The surface we're looking at today belongs to a sulfur relay protein of the TusE/DsrC/DsvC family, from Pseudomonadota. It consists of two helical stretches and an adjoining loop, with leucines set among charged side chains. Our binder is a nanobody, numbered sequentially along its chain rather than by an antibody scheme. Every structure and outcome here is computed, and none is measured.

Here is the target: MARRDRIPPDSGGARTMRQDDIREVLHEAEDPEDRGLLARLNEVEECDSDEMCRRAAEDGLELTDEHLEVLCFLRKHYVRHGPARSATELTRLLSRQFAERGGRRYLYNLFPRGPILQASWIAGVPLPEGTVDLSFGSVH

And here is the starting nanobody: QVQLVETGGGLVQPGGSLRLSCTASGFTFSYEFMTWYRQAPGKQRELVAVIVTDDGITNYTDSVRGRFTISRDNTKNMVYLQMNSLKPEDTAVYYCNVLFNGSWGQGTQVTVSS

Computed backbone of the complex, before any changes:
């Protein structure tokens, strides 16, 4: 099976392969129907655009198209891939995705309370586990 | 503003098939997740199927898995739902949508009845 998708059809998890093949391998190797995808989509859809606006308003934010672009990316990434493994990983992901806009500086301008904490809350996606570690004494 | 038009519904006997179509236009954001929902009379709208348009990854609620197939034509911004082995409990108005858009089309009625 050596095509331009020479990655084994339906493989995933491997990070040492060629960059352009990694995404295809990850999705196709694990399970053609990710069991959690629908559950995560339902979870995100419970936070509709009216709810996102209400959450933003609690922090004094008025959502612009630029905010919505970041929020949409977070929602899509969560639905597709599940929760990020750490706040550091999610920060790196966002900074890379929005590098042309200014990366981390751009993200903090949009979400002053922190692009991980504030944007995840507004977008209705769960925070990475390490994000709330300091707020509670019992840790798994 | 997103505009969604669903077509292809109709009356069909149990065991029959229908193919629904959805045209999406006017997007402010990416169309990377396209979905089908359905709403039976007096029930909440429920998610039926999703397609991730970049990768072609699909998923389905358990009650339709193996019977329904979602697909997309990326060149036309269209999404389809092929419904086979239809059952009376599939009777509903079917809607397509995109991930975080709050706008809905009028839907297309599917009625499965003897």
């Amino acid at each position: 099976m050596a095509r331009r998708d020479r990655i084994p059809p339906d493989s995933g998890g491997a990070r040492t392969m060629r960059q352009d093949d990694i995404r295809e391998v990850l999705h196709e190797a694990e399970d053609p129907e990710d069991r959690g995808l629908l559950a995560r989509l339902n979870e995100v859809e419970e936070c509709d655009s009216d709810e996102m606006c209400r959450r933003a308003a609690e922090d004094g934010l008025e959502l612009t198209d630029e905010h919505l672009e970041v929020l949409c990316f977070l929602r899509k990434h969560y639905v597709r891939h599940g929760p990020a493994r750490s706040a550091t990983e999610l920060t790196r992901l966002l900074s890379r995705q929005f590098a042309e806009r200014g990366g981390r500086r751009y993200l903090y301008n949009l979400f002053p309370r922190g692009p991980i904490l504030q944007a995840s809350w507004i977008a209705g996606v769960p925070l990475p586990e390490g994000t709330v570690d300091l707020s509670f004494g019992s840790v798994h | 503003q997103v505009q969604l038009v669903e077509t292809g519904g109709g009356l069909v006997q149990p065991g029959g098939s229908l193919r629904l179509s959805c045209t999406a236009s006017g997007f402010t954001f990416s169309y990377e997740f396209m979905t089908w929902y359905r709403q039976a009379p007096g029930k909440q709208r429920e998610l039926v199927a999703v397609i991730v348009t970049d990768d072609g990854i699909t998923n389905y609620t358990d009650s339709v898995r193996g019977r329904f197939t979602i697909s997309r034509d990326n060149t036309k911004n269209m999404v389809y739902l092929q419904m086979n082995s239809l059952k009376p409990e599939d009777t509903a108005v079917y809607y397509c949508n995109v991930l975080f858009n709050g706008s809905w089309g009028q839907g297309t009625q599917v009625t499965v009845s003897s």

At the outset, the binder's Phe33 lies against target Lys76 and Val79, its Leu47 and Val50 meet target Leu41, and its Asp55 pairs with target Arg80. We compare each design with the current lead, beginning with this one.

## Position 35

According to the structural model, isoleucine in place of Thr35, in CDR1, increases binding. Threonine only grazes target Leu41, whereas isoleucine packs against it, a natural hydrophobic pairing. But the pose also shifts, bringing the binder's Ile57 and Thr58 to target Pro32, so the gain may not be local. This becomes the current lead.

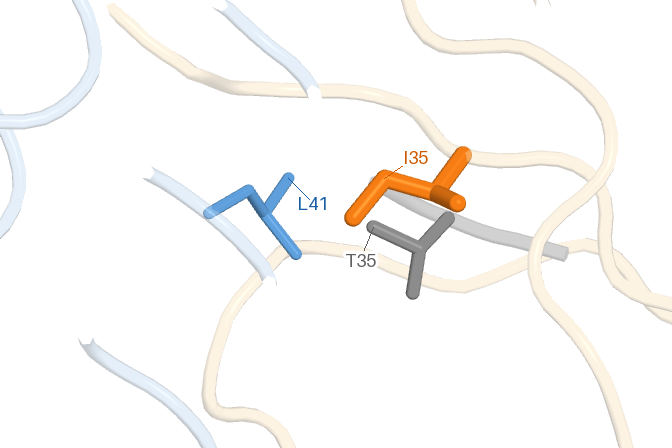
Isoleucine in place of Thr35 beside target Leu41, with the old side chain gray, the new one orange and target residues blue. These views use one predicted model apiece and draw its polar contacts as dashes; the text counts only contacts that most of the models share.

## Positions 57 and 58

Tryptophan in place of Ile57 with isoleucine in place of Thr58, both in CDR2, is expected to weaken binding. Tryptophan gains a hydrogen bond to target Asp34 but gives up packing on Pro32 and Arg80. Position 58 loses its backbone hydrogen bonds to target Pro32 and Asp34 as the pose moves. Losing that pairing may be the cost, though we can't separate the replacements. We keep the lead.

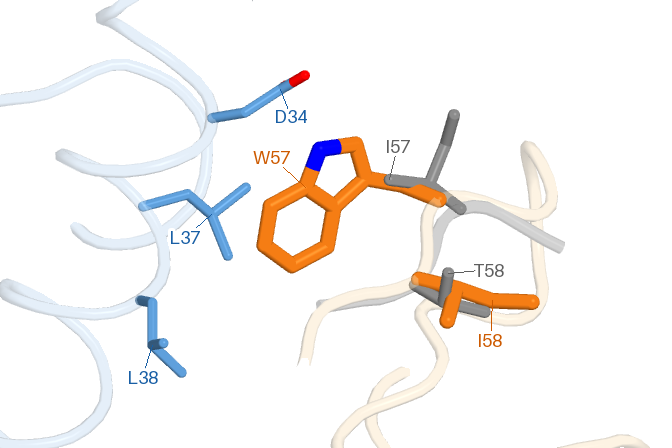
Tryptophan 57 and isoleucine 58 near target Asp34, Leu37 and Leu38, with the old binder laid onto the new pose.

## Positions 33 and 35

With tyrosine in place of Phe33 and threonine in place of Ile35, the computed outcome is negative for binding. Tyrosine hydrogen-bonds to the backbone of target Lys76 but no longer packs on Arg80, and the binder's Tyr31 comes off Lys76. Threonine still meets target Leu41. Either replacement could be responsible, and neither is kept.

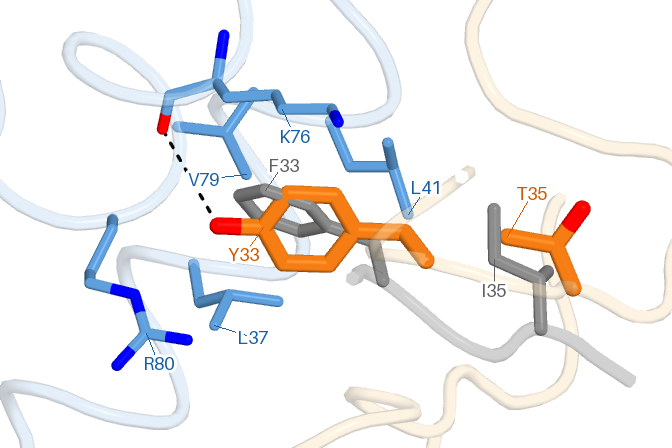
Tyrosine 33 and threonine 35 with target Leu37, Leu41, Lys76, Val79 and Arg80.

## Position 35 again

Valine in place of Ile35 is predicted to leave affinity about where it is. The shorter side chain loses steady contact with target Leu41, which suggests that this contact matters little in itself. Isoleucine stays.

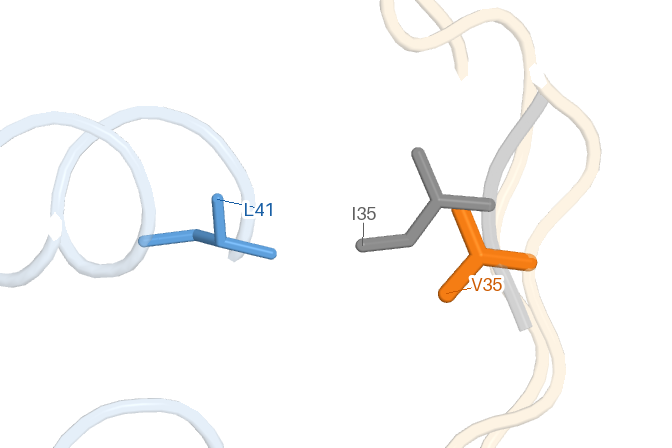
Valine in place of Ile35 beside target Leu41.

## Positions 33 and 51

In the model, tyrosine in place of both Phe33 and Ile51 decreases binding. Tyr33 again trades packing on target Arg80 for a hydrogen bond to Lys76. Position 51, in CDR2, goes from brushing target Asp31 to making no steady contact. The pose shifts, and the binder's Ile57 and Thr58 let go of target Pro32, so a loosened hold on the loop may contribute. The lead stands.

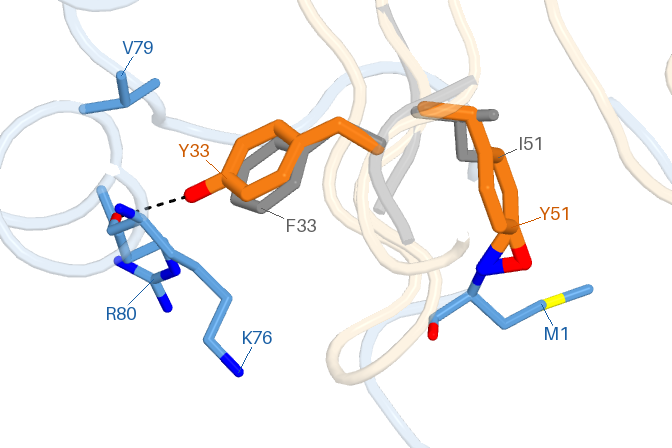
Tyrosines at 33 and 51 with target Lys76, Val79 and Arg80, the old binder laid onto the new pose.

## Position 59

Serine in place of Asn59, in CDR2, is expected to improve binding. Asparagine hydrogen-bonds to the backbone of target Asp34 and Arg35. Serine keeps those bonds, adds one to the backbone of Leu38, and still packs on Leu37 and Leu38. The binder's Tyr60 also reaches target Glu33. A small hydroxyl side chain seems to fit well where the loop runs into the helix. This is our new lead.

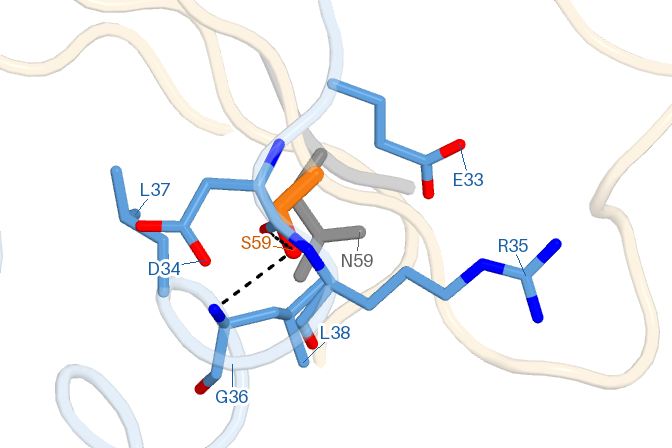
Serine in place of Asn59 beside the target stretch from Glu33 to Leu38.

## Positions 56 and 58

For proline in place of Gly56 with tryptophan in place of Thr58, the computed outcome is flat. Proline, like glycine, hardly meets the target. Tryptophan spreads over target Asp31, Pro32 and Glu33, but the backbone bond to Pro32 goes, as does the bond from the binder's Ser59 to target Leu38. Gains and losses may cancel, and we keep neither replacement.

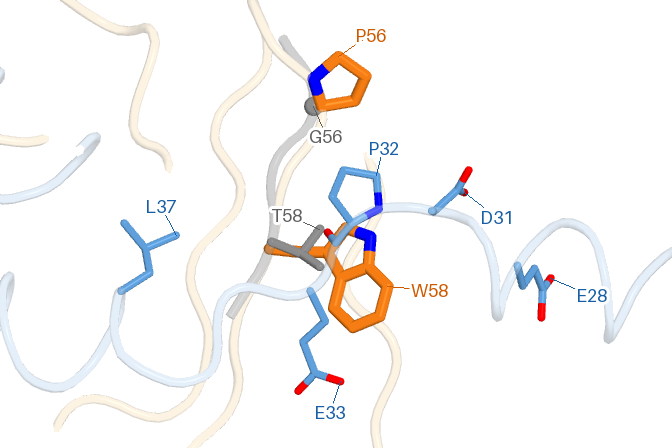
Proline 56 and tryptophan 58 with target Glu28, Asp31, Pro32, Glu33 and Leu37.

## Position 58

Methionine in place of Thr58 spares the predicted affinity without adding to it. Threonine's side-chain hydrogen bond to target Pro32 gives way to packing on Asp31 and Glu33. The backbone pairing with Pro32 and Asp34 survives a shift in pose, which may be why the exchange is tolerated. The lead is unchanged.

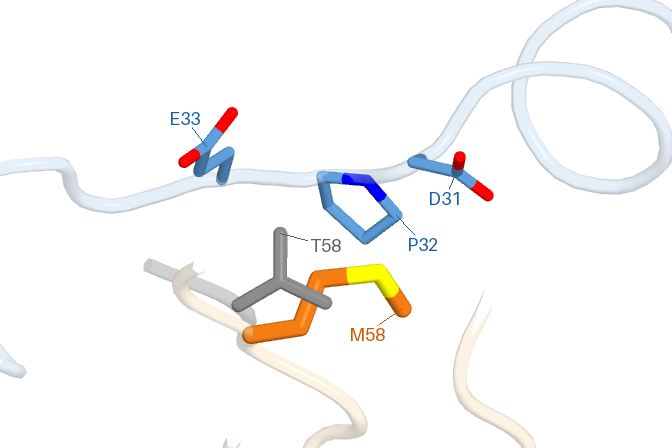
Methionine in place of Thr58 with target Asp31, Pro32 and Glu33.

## Positions 52 and 99

According to the model, threonine in place of Val52, in CDR2, with alanine in place of Leu99, in CDR3, increases binding. Threonine packs on target Arg80, which valine only skims. Alanine gives up leucine's packing on target Leu41 and Glu45, while the pose shifts and the binder's Ile57 gains target Leu37. Perhaps removing bulk lets the nanobody settle differently, but neither replacement is tested alone. Both go forward.

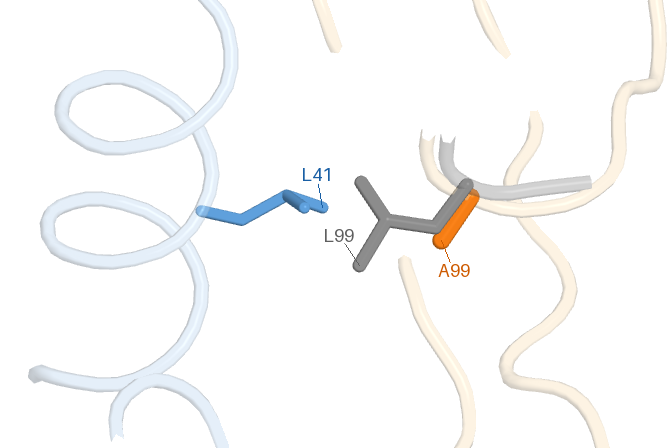
Alanine in place of Leu99 near target Leu41, with the old binder laid onto the new pose.

## Position 58 again

On this lead, methionine in place of Thr58 is expected to leave binding as is. It keeps the backbone pairing with target Pro32 and Asp34, and packs on Pro32 where threonine's side chain made a hydrogen bond. That looks like an even trade, and threonine stays.

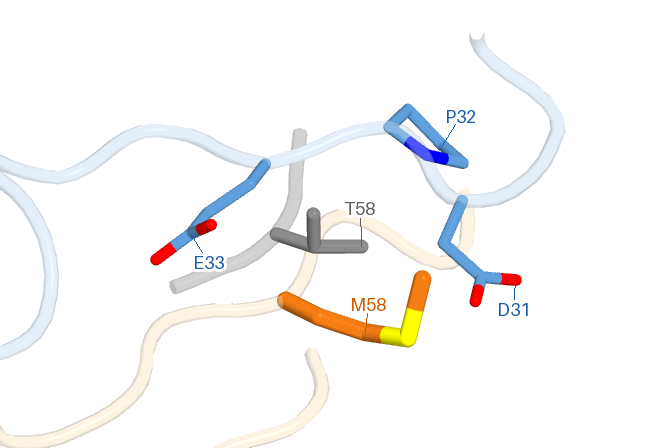
Methionine in place of Thr58 beside target Asp31, Pro32 and Glu33.

## Position 33

Tyrosine in place of Phe33, now on its own, computes as neutral for binding. It hydrogen-bonds to the backbone of target Lys76 and this time retains the packing on Lys76, Val79 and Arg80, although the binder's Thr52 leaves Arg80. The shared aromatic ring appears to do the work, with no net benefit from the hydroxyl. We keep phenylalanine.

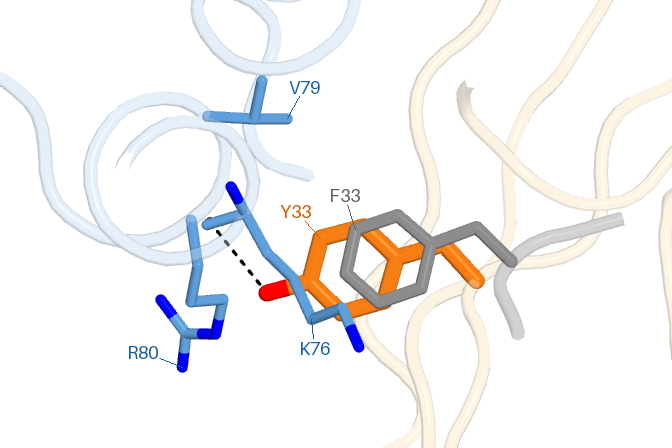
Tyrosine in place of Phe33 with target Lys76, Val79 and Arg80.

## Position 28

Isoleucine in place of Thr28, in CDR1, has essentially no effect on predicted affinity. Neither side chain makes steady contact with the target, so the extra hydrophobic surface presumably has nothing to pack against. The lead stands.

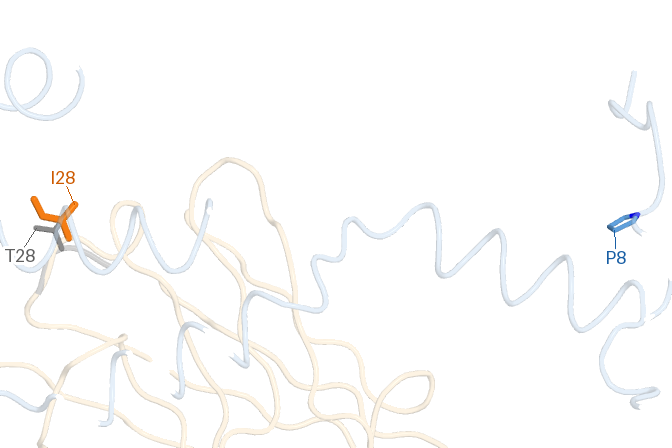
Isoleucine in place of Thr28, shown with target Pro8.

## Positions 32 and 59

In the model, asparagine in place of Glu32 with isoleucine in place of Ser59 sharply decreases binding. The model can't place this design with confidence, so we can reason only from the lead. There, Glu32 forms a salt bridge with target Lys76, and Ser59 hydrogen-bonds to the backbone of target Asp34 and Leu38. Asparagine lacks the charge, and isoleucine is bulkier and has no hydroxyl. Either loss could matter, and we drop both replacements.

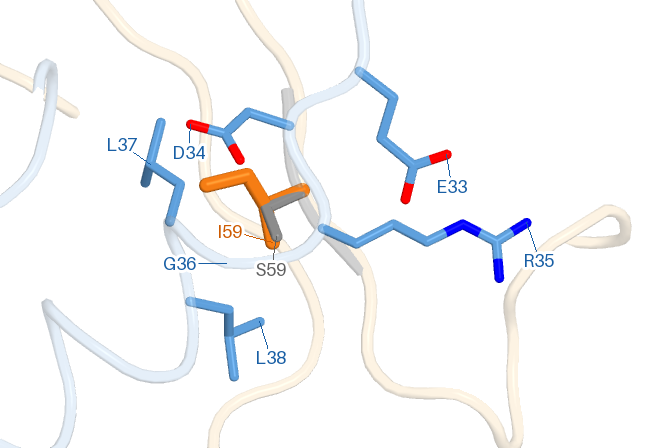
Isoleucine in place of Ser59 by target Glu33 to Leu38, with the variant laid onto the earlier design's pose.

## Position 54

Asparagine in place of Asp54, in CDR2, is expected to leave binding much the same. The pose shifts, but neither residue holds a steady target contact, so this charge seems dispensable. The lead is unchanged.

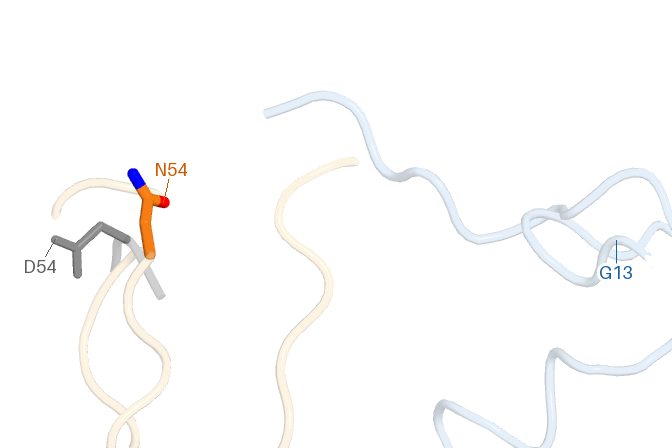
Asparagine in place of Asp54, shown with target Gly13.

## Positions 35 and 58

With threonine in place of Ile35 and methionine in place of Thr58, the computed outcome is positive for binding. Threonine withdraws to a glancing touch on target Leu41. Methionine keeps the backbone pairing and packs on target Pro32, while the binder's Phe100 gains a backbone hydrogen bond to target Glu45. Methionine alone was neutral on this lead, so threonine probably contributes, by itself or in combination. Since isoleucine was favored earlier, the preference at 35 seems to depend on its surroundings. Both replacements are kept.

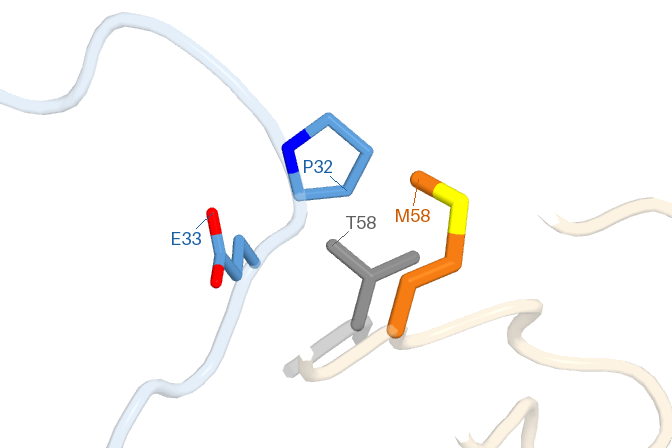
Methionine in place of Thr58 with target Pro32 and Glu33.

## What this target wants

That design is the best overall, with a confidently modelled interface and far better predicted binding than the start. It carries Thr52, Met58, Ser59 and Ala99, with position 35 back at threonine.

Here is its sequence: QVQLVETGGGLVQPGGSLRLSCTASGFTFSYEFMTWYRQAPGKQRELVAVITTDDGIMSYTDSVRGRFTISRDNTKNMVYLQMNSLKPEDTAVYYCNVAFNGSWGQGTQVTVSS

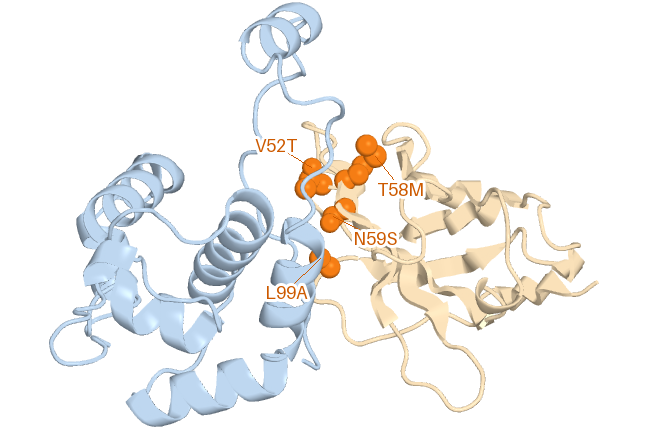
The final complex, with the target pale blue, the binder pale orange and side chains that differ from the start as orange spheres.

Along the target's loop, the predictions favor backbone pairing from binder position 58 to Pro32 and Asp34, which threonine and methionine both allow. Beside it they favor a small hydrogen-bonding side chain at 59, with Ile57 packing on the loop. The framework's Tyr60 and Arg65 meet target Glu33.

On the helices, the modelled interface uses the binder's hydrophobic Leu47 and Val50 to cover target Leu38 and Leu41. An aromatic ring at 33 lies on target Lys76, Val79 and Arg80, and the binder's Phe100 spans both helices. The acidic Glu32 and Asp55 pair with target Lys76 and Arg80, respectively. We see these contacts in the model, but most are not tested individually.

The predictions also favor threonine at 52 together with alanine at 99, while the choice at 35 depends on context. They offer little reward for the replacements at 28 and 54, which lack steady contacts. And they argue against bulky combinations that pull CDR2 off the target's loop, or giving up the charge at 32 and the serine at 59 together.